The target is an S23 ribosomal protein from the Parcubacteria group, possibly a single domain of it.

Target sequence: MGNIKSFKELKVWQKAHQLAIKIYQITKDFPSEEKFGLTSQIRRAAVSVASNIVEGFRRYSNKASKNFYDISDGSLEELKYQLLLSVELGYIEQNIYNESLNLAEEISKMLHAWSKTQM

Starting nanobody, numbered sequentially along the chain: QVKLQESGGGLVQPGGSLRLSCASSVPIFDFSVMGWYRQAPGKQRELVAGITSLGYTRYADSVKGRFTISRDDAKNTVFLQMNSLTTEDTAVYYCNAFKVIGFIITNYWGQGTQVTVSS

A model of the two together, with the target as the first chain:
């Protein structure tokens, strides 16, 4: 692995970006009454995962970086709950829930591994 | 331990109706979603209809307006009312239920009931 100069080279960010796009696609067909409810909240959580990885990557200290990675991880947990709620409300099917959850779990593992190398 | 038993299948003329029942050996309010899948010869199993513990329903496009899913929690039973049947509806119909334990979906399947629509 060469020198990493941009957050776009981070595998964890690439996966988080992929998840954010997937969430926007999934929620496109959510009921209109959720526009300012679950649709808005789940999209915000998905974007927060990726954006906090970007913030952590640009910090000068490992401690400052870890704080942002912790926020990103918290957003992932929030997103997992919102996905569970979505499948239980019938907004998404089981296969979509499983795919999205598996991606979120993969990101969580990669984020923990990346954060650990910054200590 | 969880057993799902389908009934109500059979032979019917095109344009006819059938009502399928799925009885559960355990309380159905414990499942996140219950529903019906079908598999025609040479085809993959496909979702027909689902109903959540909160009563939200979902239907395959091919059955919308013709089929109605419902639940009776007191009887631990889910029903599929199938109207305006066509030969394309010929399949084995499977009851499905799932619950989420620690974010992991666990599926339960019945043995299936044959529906045959022939002129």
């Amino acid at each position: 692995m060469g020198n990493i100069k941009s957050f776009k080279e981070l595998k964890v960010w690439q996966k988080a970006h992929q998840l954010a796009i997937k969430i926007y696609q999934i929620t496109k067909d959510f009921p209109s009454e959720e526009k300012f409810g679950l649709t808005s909240q789940i999209r915000r959580a998905a974007v927060s995962v990726a954006s906090n990885i970007v913030e952590g990557f640009r910090r000068y200290s490992n401690k400052a970086s870890k704080n942002f990675y912790d926020i990103s991880d918290g957003s992932l947990e929030e997103l997992k709950y919102q996905l569970l709620l979505s499948v239980e409300l019938g907004y998404i099917e089981q296969n979509i829930y499983n795919e999205s959850l598996n991606l979120a779990e993969e990101i969580s593992k990669m984020l923990h591994a990346w954060s650990k190398t910054q200590m | 331990q969880v057993k799902l038993q389908e009934s109500g299948g059979g032979l019917v003329q095109p344009g006819g109706s059938l009502r399928l029942s799925c009885a559960s050996s355990v309380p159905i309010f414990d499942f996140s979603v219950m529903g019906w899948y079908r598999q025609a010869p040479g085809k993959q199993r496909e979702l027909v209809a689902g109903i959540t513990s909160l009563g939200y329903t979902r239907y395959a496009d091919s059955v919308k307006g013709r089929f109605t899913i419902s639940r009776d929690d007191a009887k631990n039973t889910v029903f599929l009312q199938m109207n305006s049947l066509t030969t394309e509806d010929t399949a084995v119909y499977y009851c499905n239920a799932f619950k989420v334990i620690g974010f992991i979906i666990t599926n339960y399947w019945g043995q299936g009931t044959q529906v045959t629509v022939s002129s």

Every structure and outcome here is a computational prediction, and none has been confirmed by experiment.

Judged against the starting design, Y56R/F103L confers no appreciable change in predicted binding. In the binder's CDR2, Tyr56 only grazes target Leu89, whereas arginine rests against target Tyr91. In CDR3, leucine keeps Phe103's backbone hydrogen bond to target Tyr97 and its contact with target Leu101, but gives up target Lys80 and Leu84. Binder Asn96 also loses its hydrogen bond to target Gln94. Gains and losses may cancel, or each may be small. The starting design remains the current lead.

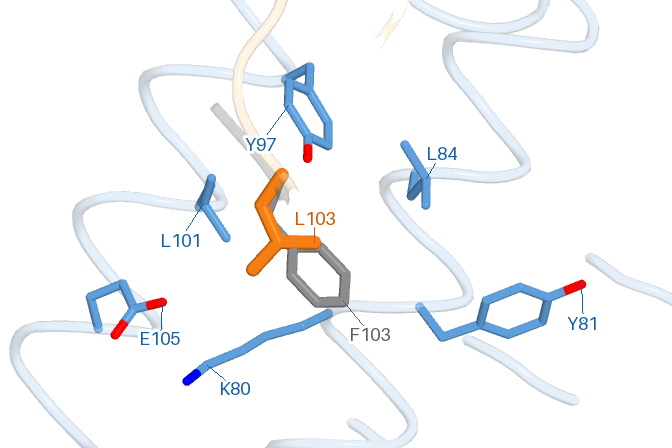
F103L beside target Lys80, Leu84, Tyr97 and Leu101, with the old side chain in gray, the new one in orange and target residues in blue. These views use one predicted model apiece and draw its polar contacts as dashes; some don't hold up in repeat predictions, and the text doesn't count them.

Predicted binding under T52S is greatly improved. Thr52, in the binder's CDR2, only brushes target Glu88, Leu89 and Gly90, where a helix gives way to a loop. Serine lies against Leu89 and hydrogen bonds to its backbone, and binder Tyr56 now settles onto target Pro31, Gly90 and Tyr91. Serine is threonine without the methyl group, so a reasonable inference is that the methyl keeps the hydroxyl, and the loop around it, from seating properly. This mutant becomes the current lead.

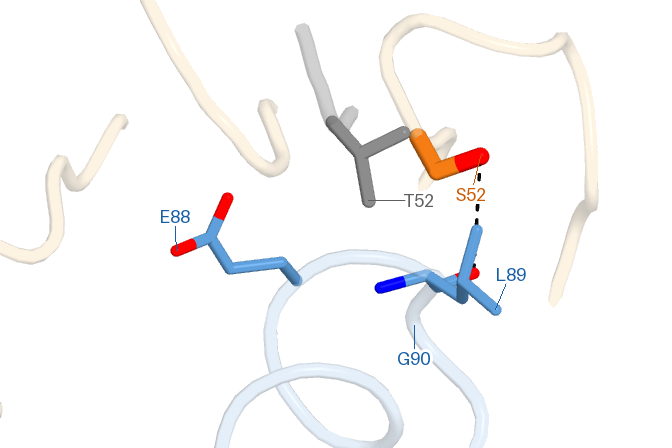
T52S with target Glu88, Leu89 and Gly90.

Carrying V100L, the binder is essentially unchanged in predicted binding relative to the current lead. Val100 in CDR3 already lies on target Leu84 and Glu88, and the longer leucine also reaches target Val87 and Tyr97. There is evidently room for it, but touching more residues brings no clear benefit, and valine stays.

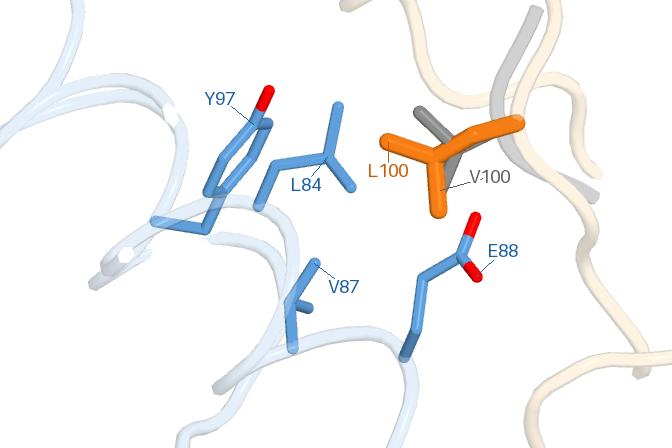
V100L with target Leu84, Val87, Glu88 and Tyr97.

The prediction for F103V is impaired binding. The binder's Phe103 spans target Lys80, Leu84 and Leu101 while its backbone hydrogen bonds to target Tyr97. Valine loses all of this and merely skims Tyr97. Leucine, in the earlier mutant, kept the bond and the Leu101 contact, which suggests that this hydrophobic patch needs more reach than a short, branched side chain offers. Phenylalanine is kept.

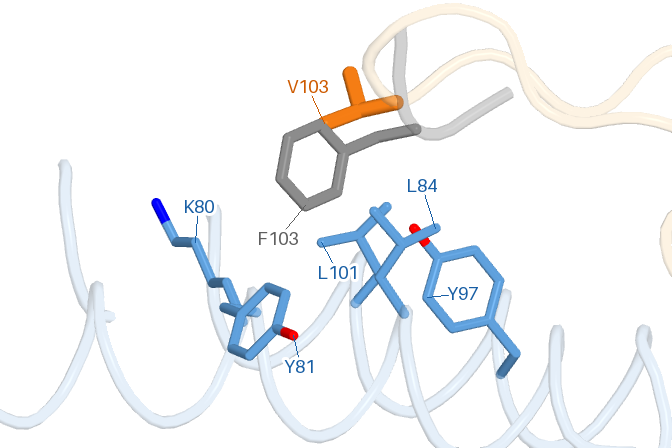
F103V with target Lys80, Leu84, Tyr97 and Leu101.

If the binder is edited by S52T/F103S, it is expected to bind far less strongly. No reliable bound arrangement emerges, so there are no new contacts to read. One substitution undoes the serine that bonds to target Leu89, and the other puts a small polar group where a ring covered target Leu84 and Leu101. Weakening both sites probably explains the result, although their shares cannot be separated. Neither substitution is adopted.

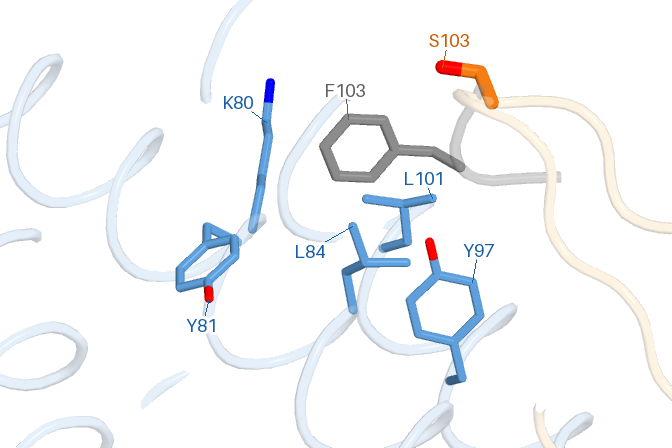
F103S, laid onto the earlier design's pose, with target Lys80, Leu84, Tyr97 and Leu101.

Judged against the current lead, L54V/G102D confers much improved predicted binding. Leu54 in the binder's CDR2 scarcely meets target Leu89, while the more compact valine sits against it. Position 102 in CDR3 makes no lasting contact as either glycine or aspartate. The better hydrophobic fit is the visible change, but replacing a flexible glycine could also steady CDR3, so neither substitution can take the credit alone. Both pass into the current lead.

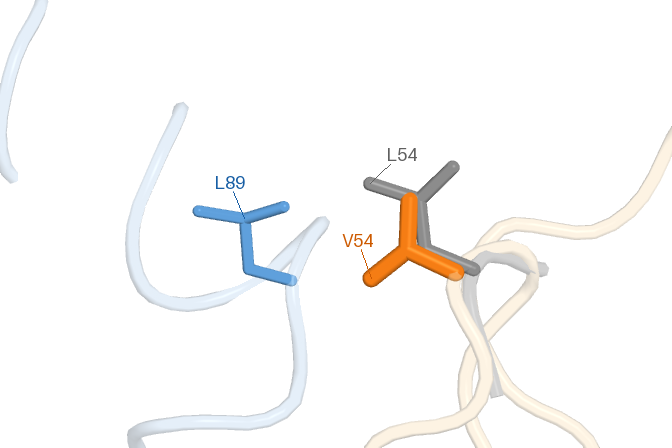
L54V with target Leu89.

Modelled binding under S32P/I105V is impaired. Proline in CDR1 touches target Glu88 as Ser32 does, and valine in CDR3 touches target Gln94 and Tyr97 as Ile105 does. The loss appears elsewhere, as binder Val54 leaves target Leu89. Proline may constrain its loop awkwardly, or the shorter valine may fill its site less well, but the contacts do not say which. The pair is dropped.

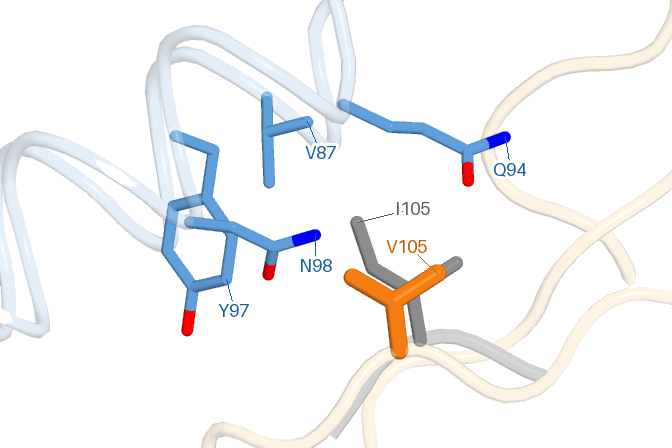
I105V with target Val87, Gln94, Tyr97 and Asn98.

Carrying S32A, the binder is predicted to bind about as well as the current lead. Alanine rests on target Glu88 just as serine does. The serine hydroxyl hydrogen bonds to Glu88 in the starting design but not in the current lead, and it appears dispensable. With nothing gained, Ser32 stays.

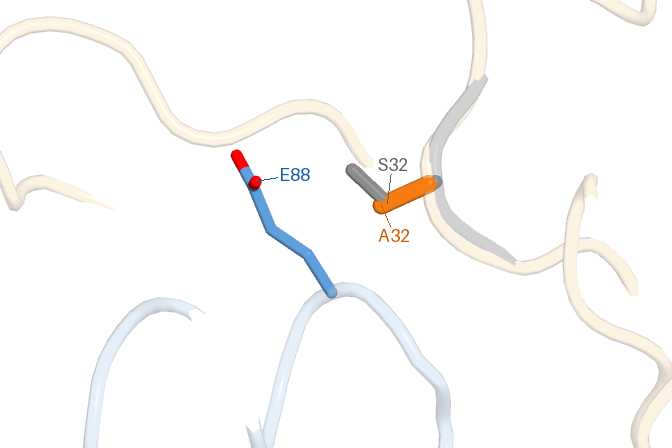
S32A with target Glu88.

For F29S/T57A, the prediction is a wash. Neither binder position, 29 in CDR1 or 57 in CDR2, holds a steady contact with the target before or after. Binder Ser32 regains its hydrogen bond to target Glu88 without evident benefit, another sign that this bond matters little. The current lead stands.

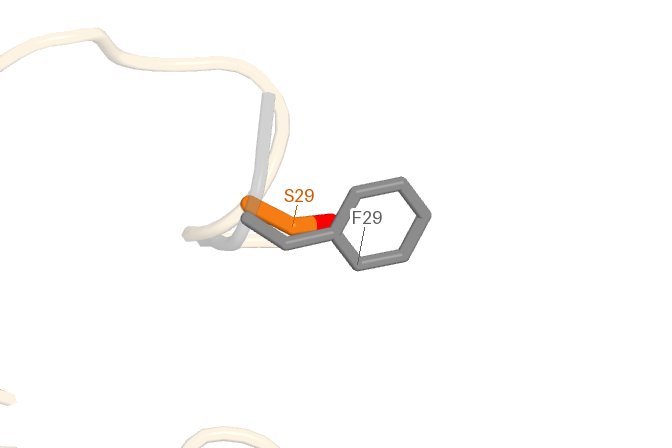
F29S, with no target residue near enough to be drawn.

If the binder is edited by I105L, it is predicted to bind less strongly. Leucine keeps isoleucine's contacts with target Gln94 and Tyr97 and adds target Val87. Binder Arg58 also gains packing against target Glu93, and binder Asn96 a hydrogen bond to Gln94. However, binder Phe103 comes away from target Leu101. The two isomers differ in where they branch, and leucine's shape may disturb the seating of the nearby ring at a cost the new contacts do not repay. Isoleucine is retained.

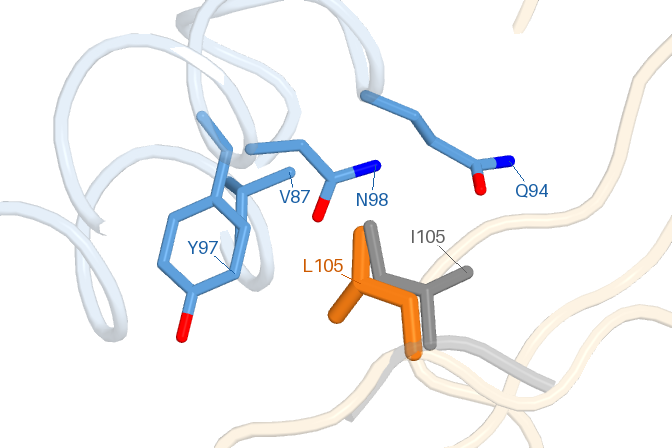
I105L with target Val87, Gln94, Tyr97 and Asn98.

Judged against the current lead, T57A confers no real change in computed binding. Although it lies between binder Tyr56 and Arg58, which both engage the target, this residue has no steady contact as threonine or alanine. Belonging to a binding loop does not by itself make a side chain important. The substitution is not carried forward.

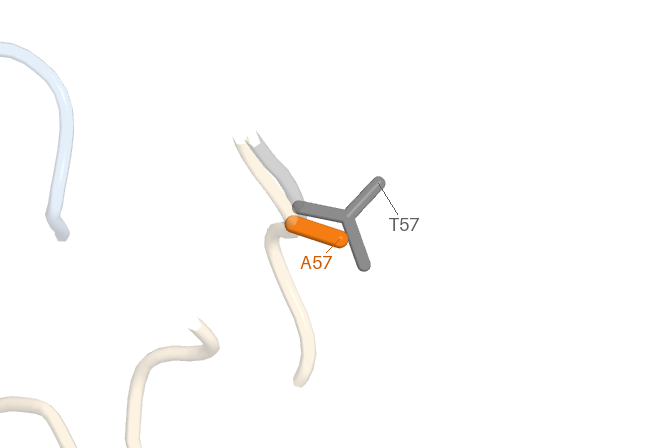
T57A, with no target residue close enough to show.

Predicted binding under F103P is severely impaired. The binder loses the ring's contacts with target Lys80, Leu84 and Leu101, along with the backbone hydrogen bond to target Tyr97, and proline makes no stable contact in their place. Proline is short, restricts the backbone and has no amide hydrogen to donate, any of which could hurt here. New packing between binder Arg58 and target Glu93 does not compensate, and the mutant is discarded.

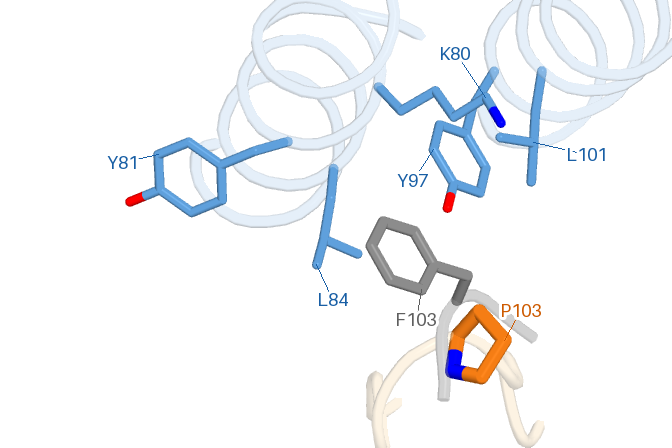
F103P with target Lys80, Leu84, Tyr97 and Leu101.

Carrying I104V, the binder is effectively level with the current lead in predicted binding. Position 104 falls between two sensitive CDR3 residues, yet neither isoleucine nor valine there stays in touch with the target. Trimming it presumably leaves the interface alone, and the current lead is unchanged.

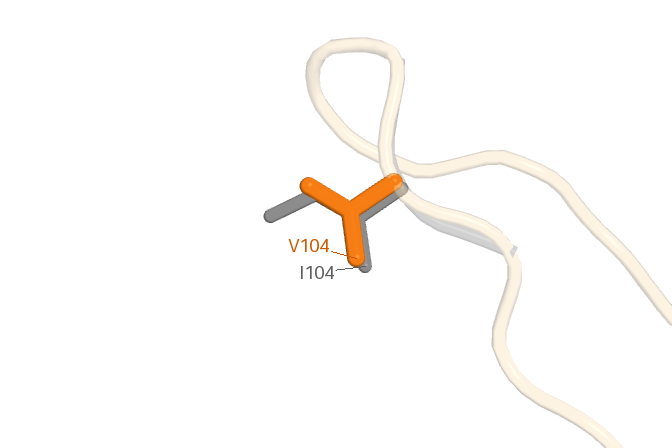
I104V, with no target residue within drawing range.

The prediction for V33L/I105G is a large loss of binding. In CDR1, Val33 only grazes the target, whereas leucine presses on target Val87 and Gln94. In CDR3, glycine removes the side chain that lay on Gln94 and target Tyr97. Binder Ser32, Tyr37 and Tyr56 pick up contacts, but binder Ser52 and Val54 both let go of target Leu89, and the Ser52 hydrogen bond disappears. Added bulk at one site and a gap at another may together unseat CDR2. Neither substitution is kept.

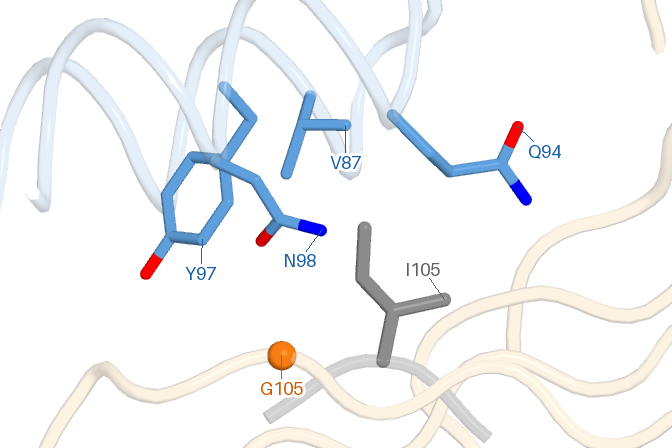
I105G with target Val87, Gln94, Tyr97 and Asn98.

If the binder is edited by S52D/Y56R, it is expected to bind much less strongly. Aspartate loses serine's hold on target Leu89. It normally cannot donate a hydrogen bond to a backbone carbonyl, and it brings negative charge near target Glu88. Arginine hydrogen bonds to target Tyr91 but lacks tyrosine's broad packing across target Pro31, Gly90 and Tyr91. The losses spread, as binder Val54 leaves Leu89, binder Arg58 loses its bond to the Tyr91 backbone and binder Val100 leaves Glu88, although binder Ser32 gains a bond to Glu88. Both substitutions may contribute, and both are set aside.

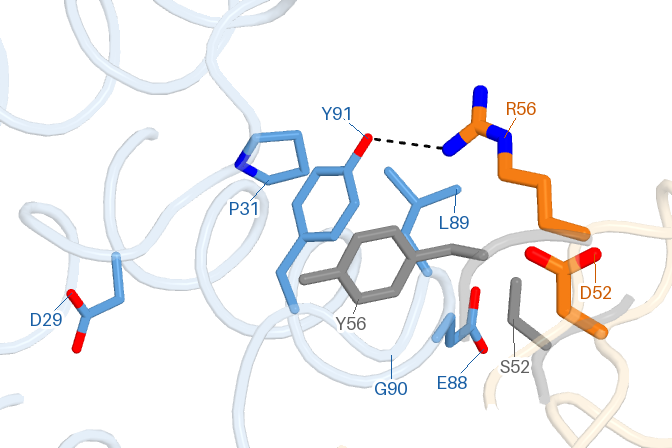
S52D/Y56R with target Pro31, Glu88, Leu89, Gly90 and Tyr91.

Judged against the current lead, V54A/I105V confers diminished predicted binding. Alanine at binder position 54 hardly reaches target Leu89, while valine at 105 still meets target Gln94 and Tyr97. Both mutants containing I105V fare worse, but both also lose the packing between position 54 and Leu89, so the cost of I105V itself remains uncertain. Val54 and Ile105 stay.

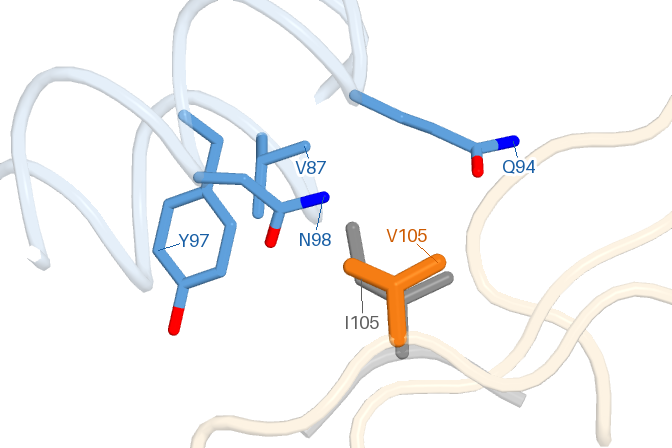
I105V alongside target Val87, Gln94, Tyr97 and Asn98.

Modelled binding under V100Y/N107T is strongly impaired. Tyrosine in CDR3 keeps valine's contacts with target Leu84 and Glu88, reaches target Tyr97 and hydrogen bonds to Glu88. Threonine loses the hydrogen bond from binder Asn107 to target Gln94. The whole binder shifts, and despite new contacts from its Val33, Tyr56 and Arg58, its Ser32 leaves Glu88 and its Ser52 releases target Leu89. Since leucine fits at position 100, the larger ring may exceed the available space, though the lost Gln94 bond could also be responsible. The mutant is not adopted.

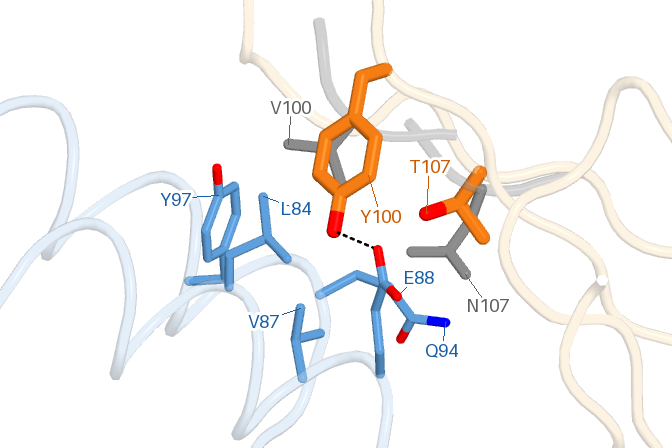
V100Y/N107T, with the old binder laid onto the new pose, beside target Leu84, Val87, Glu88, Gln94 and Tyr97.

Carrying Y56R, the binder is weaker in predicted binding than the current lead. Arginine still touches target Pro31 and Tyr91 but misses target Gly90, and a new hydrogen bond from binder Arg58 to the Gly90 backbone does not make up for it. A flat ring probably covers this loop better than a flexible, charged chain. The same substitution, paired with F103L, showed no net cost in the starting design, perhaps because Tyr56 had little contact to lose before T52S. Tyrosine is kept.

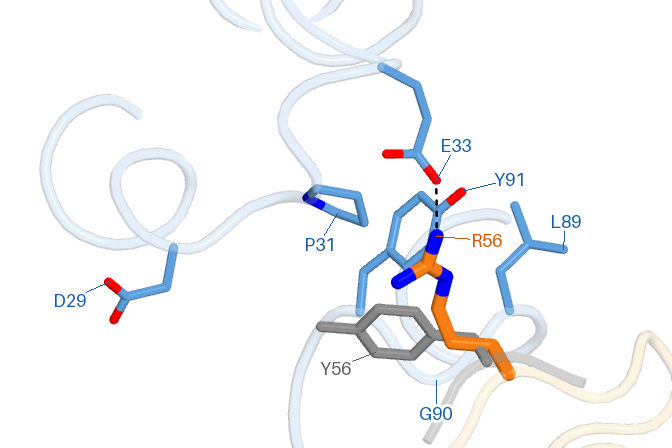
Y56R with target Pro31, Leu89, Gly90 and Tyr91.

The best design overall carries T52S/L54V/G102D. It has a confidently modelled interface and is predicted to bind far better than the starting nanobody.

Final sequence: QVKLQESGGGLVQPGGSLRLSCASSVPIFDFSVMGWYRQAPGKQRELVAGISSVGYTRYADSVKGRFTISRDDAKNTVFLQMNSLTTEDTAVYYCNAFKVIDFIITNYWGQGTQVTVSS

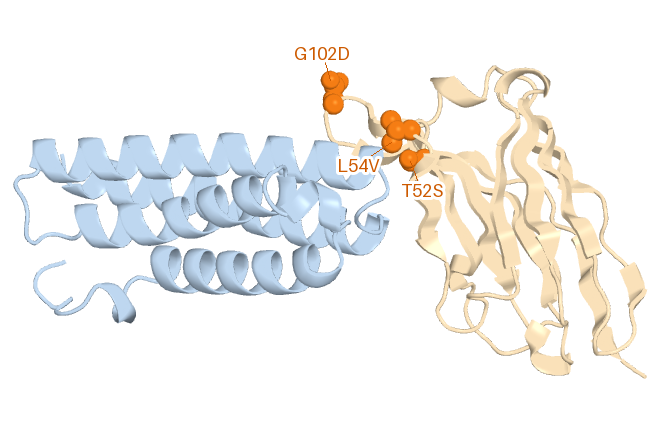
The whole final complex, with the target in pale blue, the binder in pale orange and the side chains that differ from the start as orange spheres.

The predictions favor a binder that holds two neighboring parts of this target at once. At the helix end and loop around target Leu89, they favor a small hydrogen bond donor, serine, at binder position 52, a compact hydrophobic valine at 54, and a tyrosine ring at 56 across target Pro31, Gly90 and Tyr91. Binder Arg58 bonds to the Tyr91 backbone and forms a salt bridge with target Glu93, which framework Leu47 also touches, though neither is varied here.

On the target's helical face, the predictions favor a large hydrophobic side chain at binder position 103, with phenylalanine covering target Lys80, Leu84 and Leu101 and its backbone bonded to Tyr97. They also favor isoleucine at 105, against target Gln94 and Tyr97, and accept valine or leucine at 100. Binder Phe98, on target Val87 and Gln94, and Asn107, bonded to Gln94, complete this surface. Serine and alanine both suit binder position 32, and positions 29, 57 and 104 tolerate the smaller residues tried. Asp102 accompanies a large predicted gain, but its own role is unresolved.

The substitutions to avoid are threonine at 52, arginine at 56 once the tyrosine is seated, valine or proline at 103, and leucine at 105. Aspartate at 52, alanine at 54, serine at 103, smaller residues at 105, proline at 32, leucine at 33, tyrosine at 100 and threonine at 107 are also suspect, though seen only in pairs. Throughout, the predictions favor keeping CDR2 on target Leu89 and binder Phe103 on its hydrophobic patch over adding contacts elsewhere.